# Fitting a nanobody to a DUF1652 domain-containing protein

A glutamate projects from a helix of this Pseudomonadaceae DUF1652 domain-containing protein, an acidic side chain beside a largely hydrophobic patch. A couple of turns along lies a methionine, and the starting nanobody reached across both.

Target sequence: MKRSEHLTVTDIETVLNNSMRSVRSKCRVEADRTLTVQLNYQDEDFTVVGISRDQYRDVQSLRQLGRHLLEEIEATIIMSAMRNNTSLRAKAQAH

Starting nanobody: QVQLQESGGGLVEAGGSLRLSCLGSGLLSSFYVIGWFRQAPGKEREFVASIASPHGITNYADSVKGRFTISRDNAKNTVYLQMSSLKPEDTAVYYCAGLSPNRSAVWGQGTQVTVSS

Computed backbone of the complex, before any changes:
């Protein structure tokens, strides 16, 4: 069923937005059929390029993509906030 | 535990370029995110750039946007920091760091970058 219908960019955006609470997404399909996703999380902008068609061809794949993108955003936010106190916390956690 | 080793630091003239490498003793893809930090003498360590797995979401400090590019080559188990248009204020020890799914962090030993005017 879904294989025979093309998901529109709006459909892709809707599924991703429902899969990633706290994240707004805008998408475009590039000429090479890869997906580019622009993500906004807590006033920070992130861009992902080169997403293969296998990751966005149907709703199930899109939900998995959304979960992974949210995890990646959260990890980048944690890392970007590491500061002077990070070395003490990092040492304790690494051991 | 995966250990991280930076390389590629050195002395470079302002306006020049360098590429730093971060190699892991184990798979770097086991980290949620790998990033670069830098610390100039007398200053706090600051975030420079990061790249997350598996989709490669990148993030950059405002001070390096447009000049530095972080990238990953999974086949070589390496994360790179391509630095261009270098300025004397980029002089620092650059550290690679990895953040694992359990929120633990691993740090490299650092590589010195010195930008002469």
């Amino acid at each position: 069923m879904k294989r025979s219908e093309h998901l529109t960019v709006t459909d892709i955006e809707t599924v991703l937005n429902n899969s990633m609470r706290s994240v707004r997404s805008k998408c475009r399909v590039e000429a090479d059929r890869t997906l580019t996703v622009q993500l906004n999380y807590q006033d920070e902008d992130f861009t992902v390029v080169g997403i293969s068609r296998d990751q966005y061809r149907d709703v199930q794949s899109l939900r998995q993509l959304g979960r992974h993108l949210l995890e990646e955003i959260e990890a980048t936010i944690i890392m970007s906030a590491m500061r002077n106190n990070t070395s003490l916390r990092a040492k304790a956690q690494a051991h | 535990q995966v250990q991280l080793q930076e390389s590629g630091g050195g002395l470079v003239e302002a306006g020049g370029s360098l590429r730093l490498s971060c190699l892991g003793s184990g798979l770097l893809s086991s980290f949620y995110v790998i990033g670069w930090f830098r610390q100039a003498p007398g200053k706090e360590r600051e975030f420079v750039a990061s790249i997350a797995s598996p989709h490669g979401i990148t993030n950059y400090a405002d001070s390096v946007k447009g000049r530095f590019t972080i990238s990953r080559d999974n086949a070589k188990n390496t994360v790179y920091l391509q630095m261009s248009s270098l300025k004397p204020e980029d002089t620092a020890v650059y550290y690679c760091a990895g953040l694992s799914p359990n929120r633990s962090a691993v740090w490299g030993q650092g590589t010195q970058v010195t930008v002469s005017s």

Numbering is sequential along each chain and follows no antibody scheme. All structures and outcomes here reflect a computational prediction of the interface, and none was measured in a lab.

At the start, the binder's CDR2 loop gathered around that glutamate, target E72. Binder H55 hydrogen-bonded to it and to target Q55, while binder I57 lay against target F46, V48, L69, E72 and I73. The methionine, target M79, was ringed by binder V33, F37, F47 and S50, and CDR3 residues L99 and R103 covered target I78.

## S53R + N59D + G98R

S53R + N59D + G98R was predicted to be neutral. Both arginines only grazed the target, like the residues they replaced, and binder position 59 traded target F46 for T76. The new charges found no steady charged partners, and the starting design remained the running best.

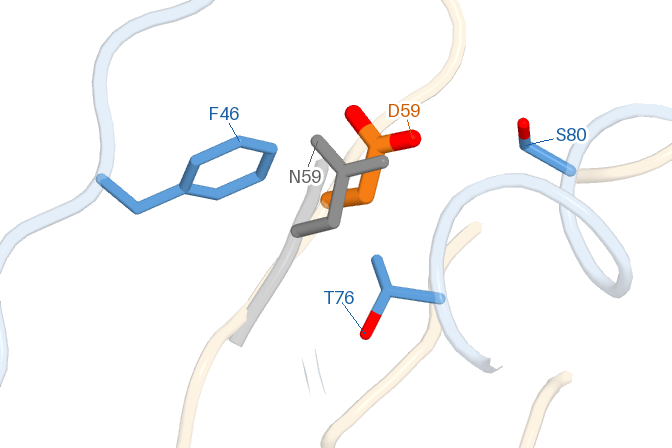
N59D beside target F46, T76 and S80, with the old side chain gray, the new one orange and target residues blue. The close-ups each come from a single predicted structure, whose polar contacts are dashed; the text goes by what most predictions agree on, which may be fewer bonds.

## I34V + G35Y + S104R

With I34V + G35Y + S104R, predicted binding was much weaker. Binder V34 and R104 made no lasting contact. In CDR1, Y35 pressed on target M79 and hydrogen-bonded to the helix backbone, but binder V33, F47 and S50 lost M79. A ring in place of glycine may have crowded the methionine's niche.

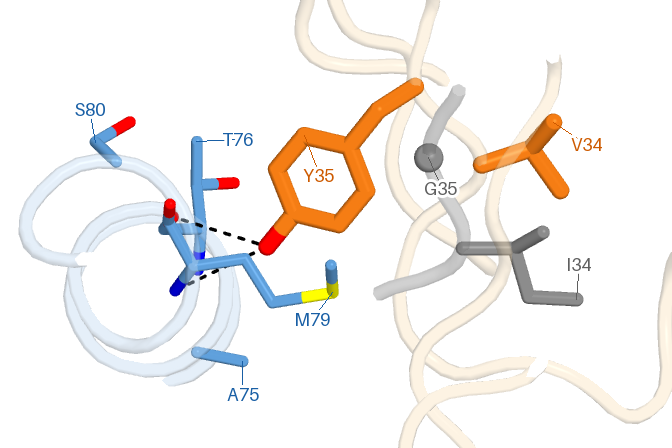
G35Y and I34V with target A75, T76, M79 and S80.

## Y32Q + I34V + G56R

The modelled interface improved with Y32Q + I34V + G56R, which became the running best. Binder Q32 rested on target A75 as the tyrosine had, V34 still only brushed target M79, and R56 lost the glycine's backbone hydrogen bond to target E72. Binder N59 gained target T76, but the contacts offer no clear explanation.

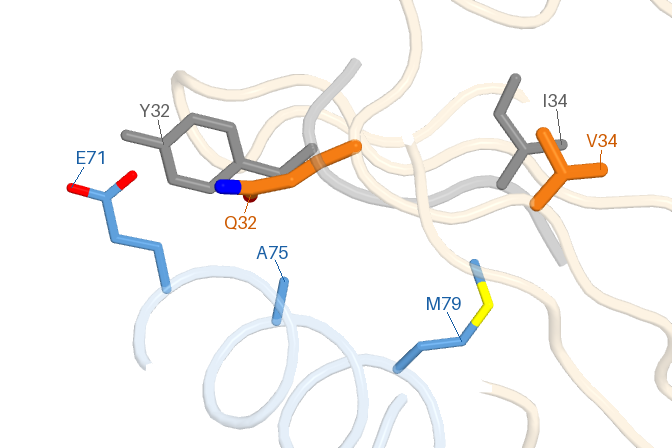
Y32Q and I34V with target E71, A75 and M79.

## G35N + S50D + G98S

G35N + S50D + G98S was predicted to be strongly deleterious, and the nanobody could not be placed reliably. All three positions had bordered target M79. Extra polarity, especially a carboxylate, plausibly suited that greasy side chain poorly.

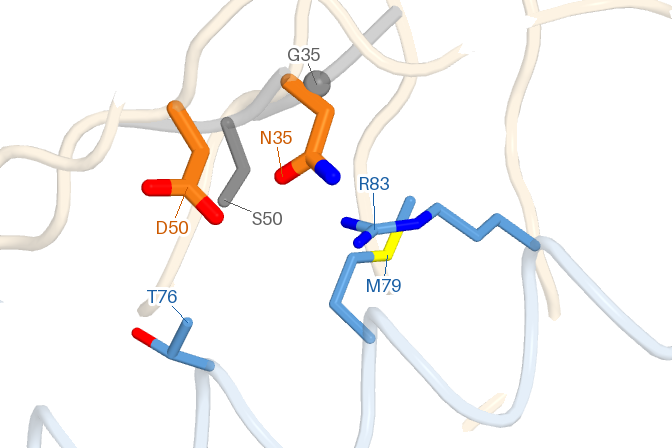
S50D and G35N with target T76, M79 and R83.

## H55I + I57Y + N59W

The modelled interface deteriorated sharply under H55I + I57Y + N59W, all in CDR2. Isoleucine gave up the histidine's hydrogen bonds to target Q55 and E72. The new aromatics both reached target V48, L69 and E72, but the nanobody shifted and CDR1 let go of target A75. Broader local packing apparently did not repay those losses.

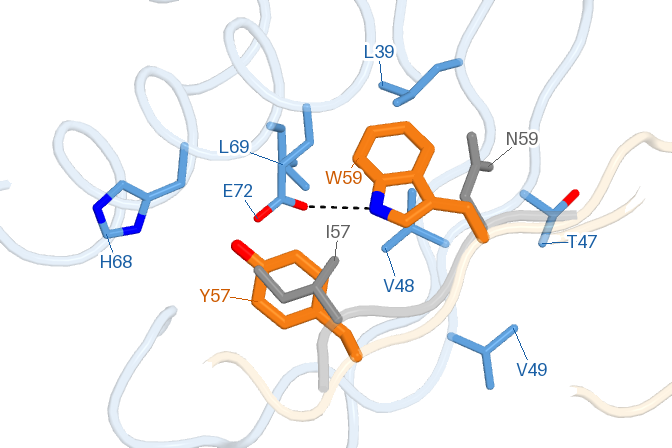
I57Y and N59W near target L39, V48, L69 and E72, with the old binder laid onto the new pose.

## V33Y + P54H + H55Y

Predicted binding was far weaker for V33Y + P54H + H55Y. No trustworthy arrangement emerged, so the cause is uncertain. Larger rings may have disturbed both CDR1's fit against target A75 and M79 and CDR2's fit around target E72.

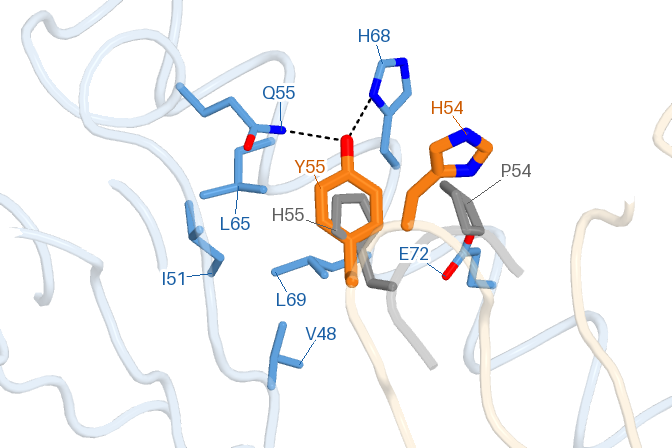
H55Y and P54H with target Q55, L65, H68, L69 and E72.

## V34L + H55Y + G98P

V34L + H55Y + G98P weakened predicted binding. Binder L34 and P98 only skimmed target M79. Y55 kept the histidine's packing and its bond to target Q55, but lost the side-chain hydrogen bond to target E72. That may have contributed, though binder Q32, P54 and N59 also shed contacts.

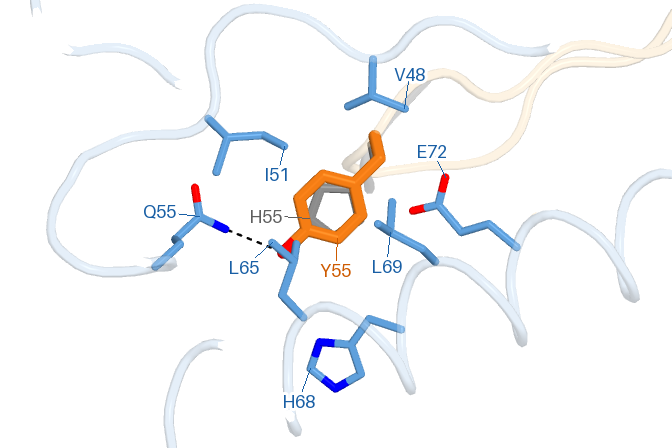
H55Y among target V48, Q55, L65, H68, L69 and E72.

## P54S + H55W + L99N

P54S + H55W + L99N was predicted to be highly deleterious. Binder S54 gained hydrogen bonds to target E72, while W55 lost the histidine's side-chain bonds to target Q55 and E72. In CDR3, N99 left target A75 and I78 for M82, and binder R103 also released I78. Either loop could account for the decline.

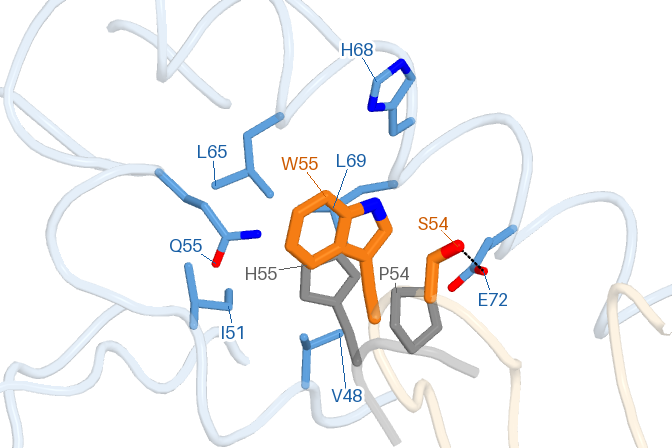
H55W and P54S with target Q55, H68, L69 and E72.

## V33Y + N59H + V106H

With V33Y + N59H + V106H, the modelled interface deteriorated greatly. Binder H59 added a hydrogen bond to target E44, and position 106 stayed out of contact. Y33 moved from target A75 to T76 while keeping M79, which binder F47 and S50 lost. This again suggests crowding around the methionine.

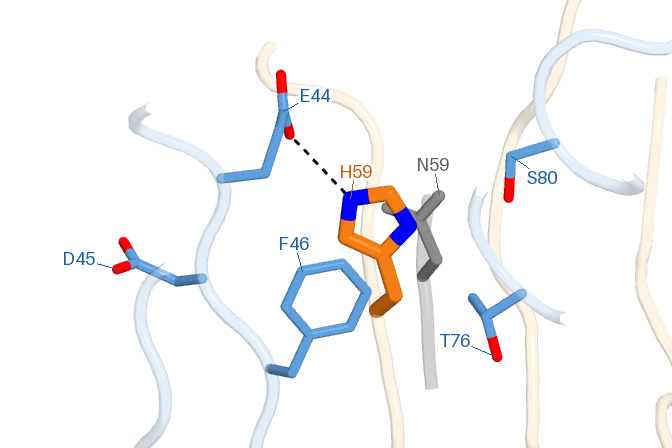
N59H with target E44, D45, F46, T76 and S80.

## V34T + I57V + L99F

Predicted binding was weaker after V34T + I57V + L99F. Binder T34 remained peripheral, and V57 kept target F46 and V48 while adding E72 and I73. F99 abandoned target A75 and I78 for L88, perhaps because its ring fitted poorly where leucine had sat.

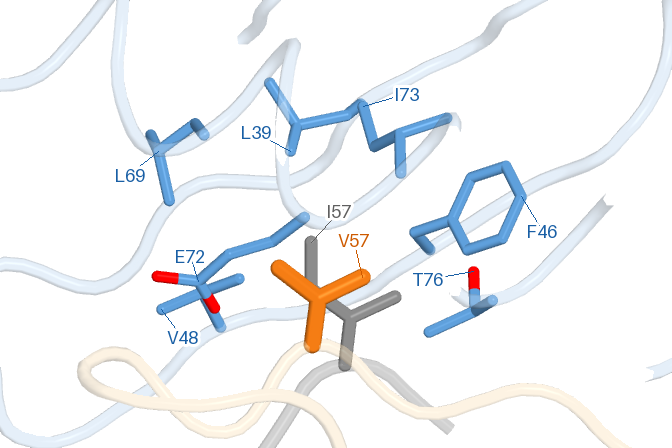
I57V with target F46, V48, E72 and I73.

## I57H + T58V + L99I

I57H + T58V + L99I made predicted binding much weaker. Binder H57 set a polar ring against hydrophobic target F46 and V48, V58 had no stable contact, and binder N59 lost target F46 and T76. I99 exchanged target I78 for M79 and M82. A new salt bridge from binder R103 to target E74 was apparently too little compensation.

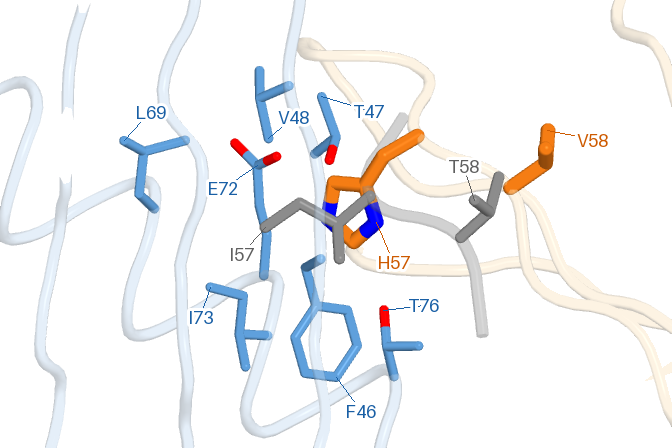
I57H and T58V with target F46, T47, V48 and T76.

## V34I + P54I + I57L

V34I + P54I + I57L was predicted to be deleterious. The restored I34 hardly met the target, I54 added a backbone hydrogen bond to target E72, and L57 extended to target I73 and T76. However, binder H55 stopped packing against target V48 and E72, so its altered neighbors may have unsettled it.

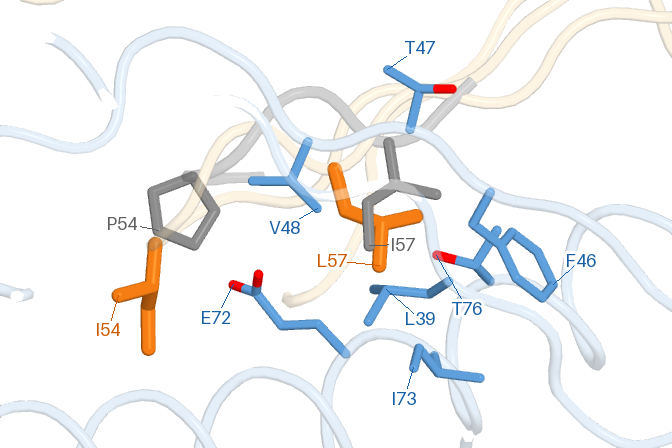
I57L and P54I with target F46, V48, E72, I73 and T76.

## A52T + I57M + A105S

Predicted binding was stronger with A52T + I57M + A105S, and this variant became the running best. Binder T52 kept alanine's packing against target E72 and added a hydrogen bond. M57 spanned target F46 and V48 on the strand and L69, E72 and I73 on the helix, a reach probably helped by its flexible, unbranched chain.

In CDR3, S105 settled against target M82. Binder T58 also formed a backbone-to-backbone hydrogen bond with target T47, although binder F47 and S50 lost target M79. Since the mutations arrived together, none can take sole credit.

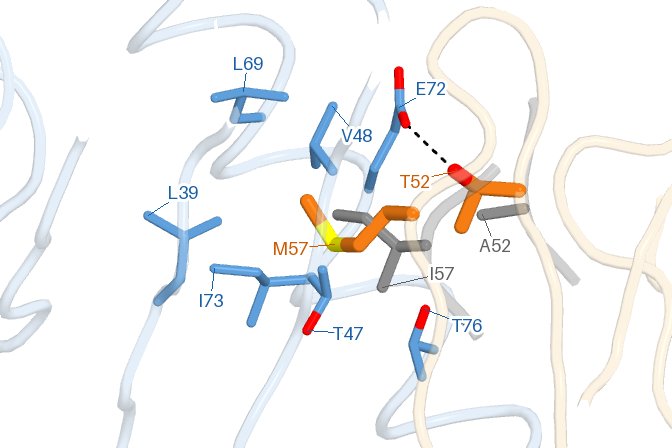
I57M and A52T with target T47, V48, L69, E72 and I73.

## S53A + H55R + R56T

The modelled interface deteriorated with S53A + H55R + R56T. Binder positions 53 and 56 had little contact before or after. R55 formed a salt bridge with target E72 and hydrogen-bonded to target Q55 and H68, but lost L69. Charge pairing may have been worth less here than histidine's compact fit.

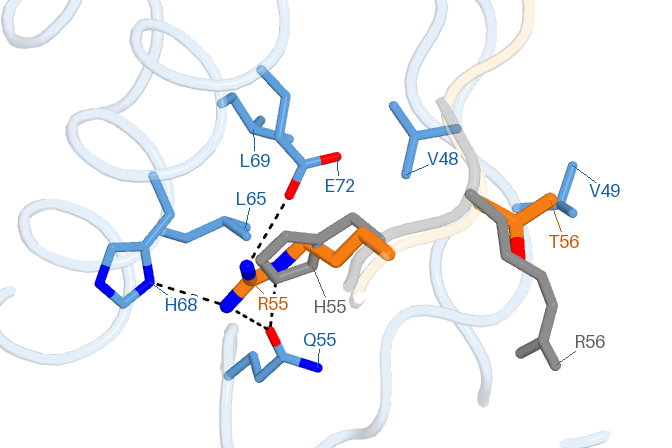
H55R and R56T with target Q55, H68, L69 and E72.

## P54I + N102D + R103G

P54I + N102D + R103G left predicted binding essentially unchanged. Binder I54 grazed target E72 as proline had, and position 102 stayed off the interface. G103 lost the arginine's contact with target I78, which suggests that contact was dispensable. The variant was not carried forward.

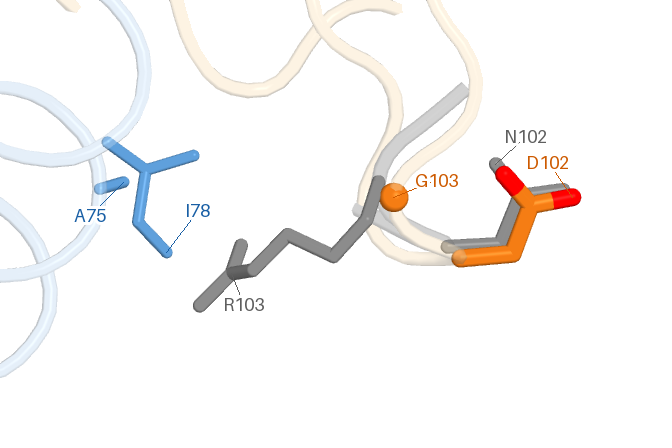
R103G and N102D with target A75 and I78.

## V33M + R56L + A97W

V33M + R56L + A97W was predicted to be severely deleterious, with no dependable placement of the nanobody. Binder R56 had been marginal, but V33 had rested on target A75 and M79, and A97 had lain near target M79 and M82. Excess bulk around these methionines is a plausible cause.

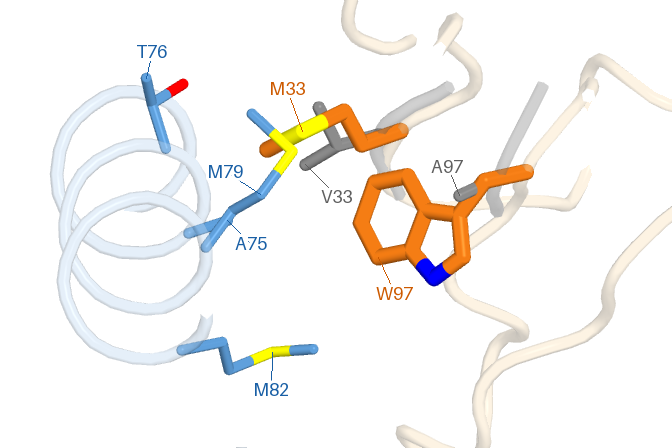
V33M and A97W with target A75, T76, M79 and M82.

## V34P + H55Y + N59F

The prediction for V34P + H55Y + N59F was neutral, leaving the running best in place. Binder P34 stayed peripheral. Y55 replaced side-chain hydrogen bonds to target Q55 and E72 with one to H68 and a backbone bond to E72. F59 lost a bond to the backbone of target D45 but spread across target E44, D45, F46, T76 and S80. Gains and losses may have cancelled.

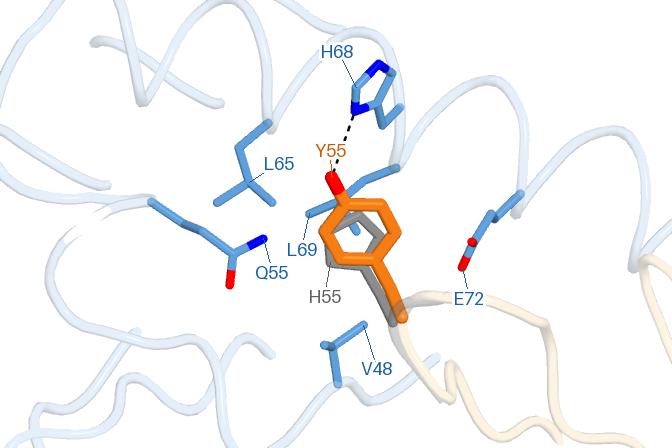
H55Y with target Q55, L65, H68, L69 and E72.

## T52N + H55Y + L99E

Predicted binding fell steeply with T52N + H55Y + L99E. Binder N52 bonded to target T76 and the backbone of E72, while Y55 bonded to target Q55 and H68, so neither hydrogen-bonded to the E72 carboxylate any longer. Binder E99 lost target M79 and put a charge against hydrophobic I78. Both effects could have been costly.

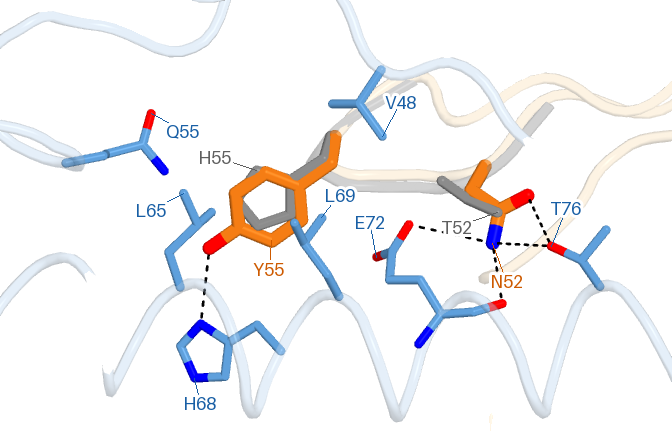
H55Y and T52N with target Q55, H68, E72 and T76.

## Y32Q + I34V + A52T + G56R + I57M + A105S

The best design overall combined Y32Q + I34V + G56R with A52T + I57M + A105S. Its predicted binding was much stronger than the starting nanobody's, and its interface was modelled with confidence.

Final nanobody: QVQLQESGGGLVEAGGSLRLSCLGSGLLSSFQVVGWFRQAPGKEREFVASITSPHRMTNYADSVKGRFTISRDNAKNTVYLQMSSLKPEDTAVYYCAGLSPNRSSVWGQGTQVTVSS

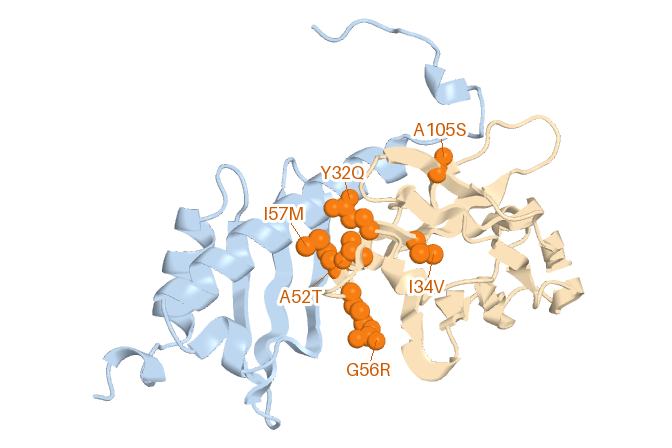
The whole final complex, with the target pale blue, the binder pale orange and side chains that differ from the start as orange spheres.

## What this target wants from a binder

The predictions favor compact hydrogen-bonding side chains around target E72, supplied here by binder T52 and H55. No variant replacing H55 improved on the running best, although one with tyrosine matched it. At binder position 57, they favor a flexible hydrophobic residue bridging the target's strand and helix: methionine was part of an improvement, while variants with valine, leucine, histidine or tyrosine fell behind. Binder T58 and N59 bonded to the strand's backbone, and position 59 also accepted aspartate or phenylalanine in neutral variants.

Around target A75, I78 and M79, the predictions favor modest hydrophobic side chains, namely binder V33 and L99, backed by framework F37. Every variant replacing V33 or L99 lost ground. The framework extended the final interface, with binder R45 and W107 against the target's M82 to N85 loop and binder K65 paired with target D45.

The predictions argue against adding bulk at binder positions 33, 35 and 97, or acidic side chains at 50 and 99. Because mutations always came in groups, these preferences are inferences. Together they point to a binder that hydrogen-bonds to the glutamate, covers the hydrophobic patch beside it and leaves room for the methionine.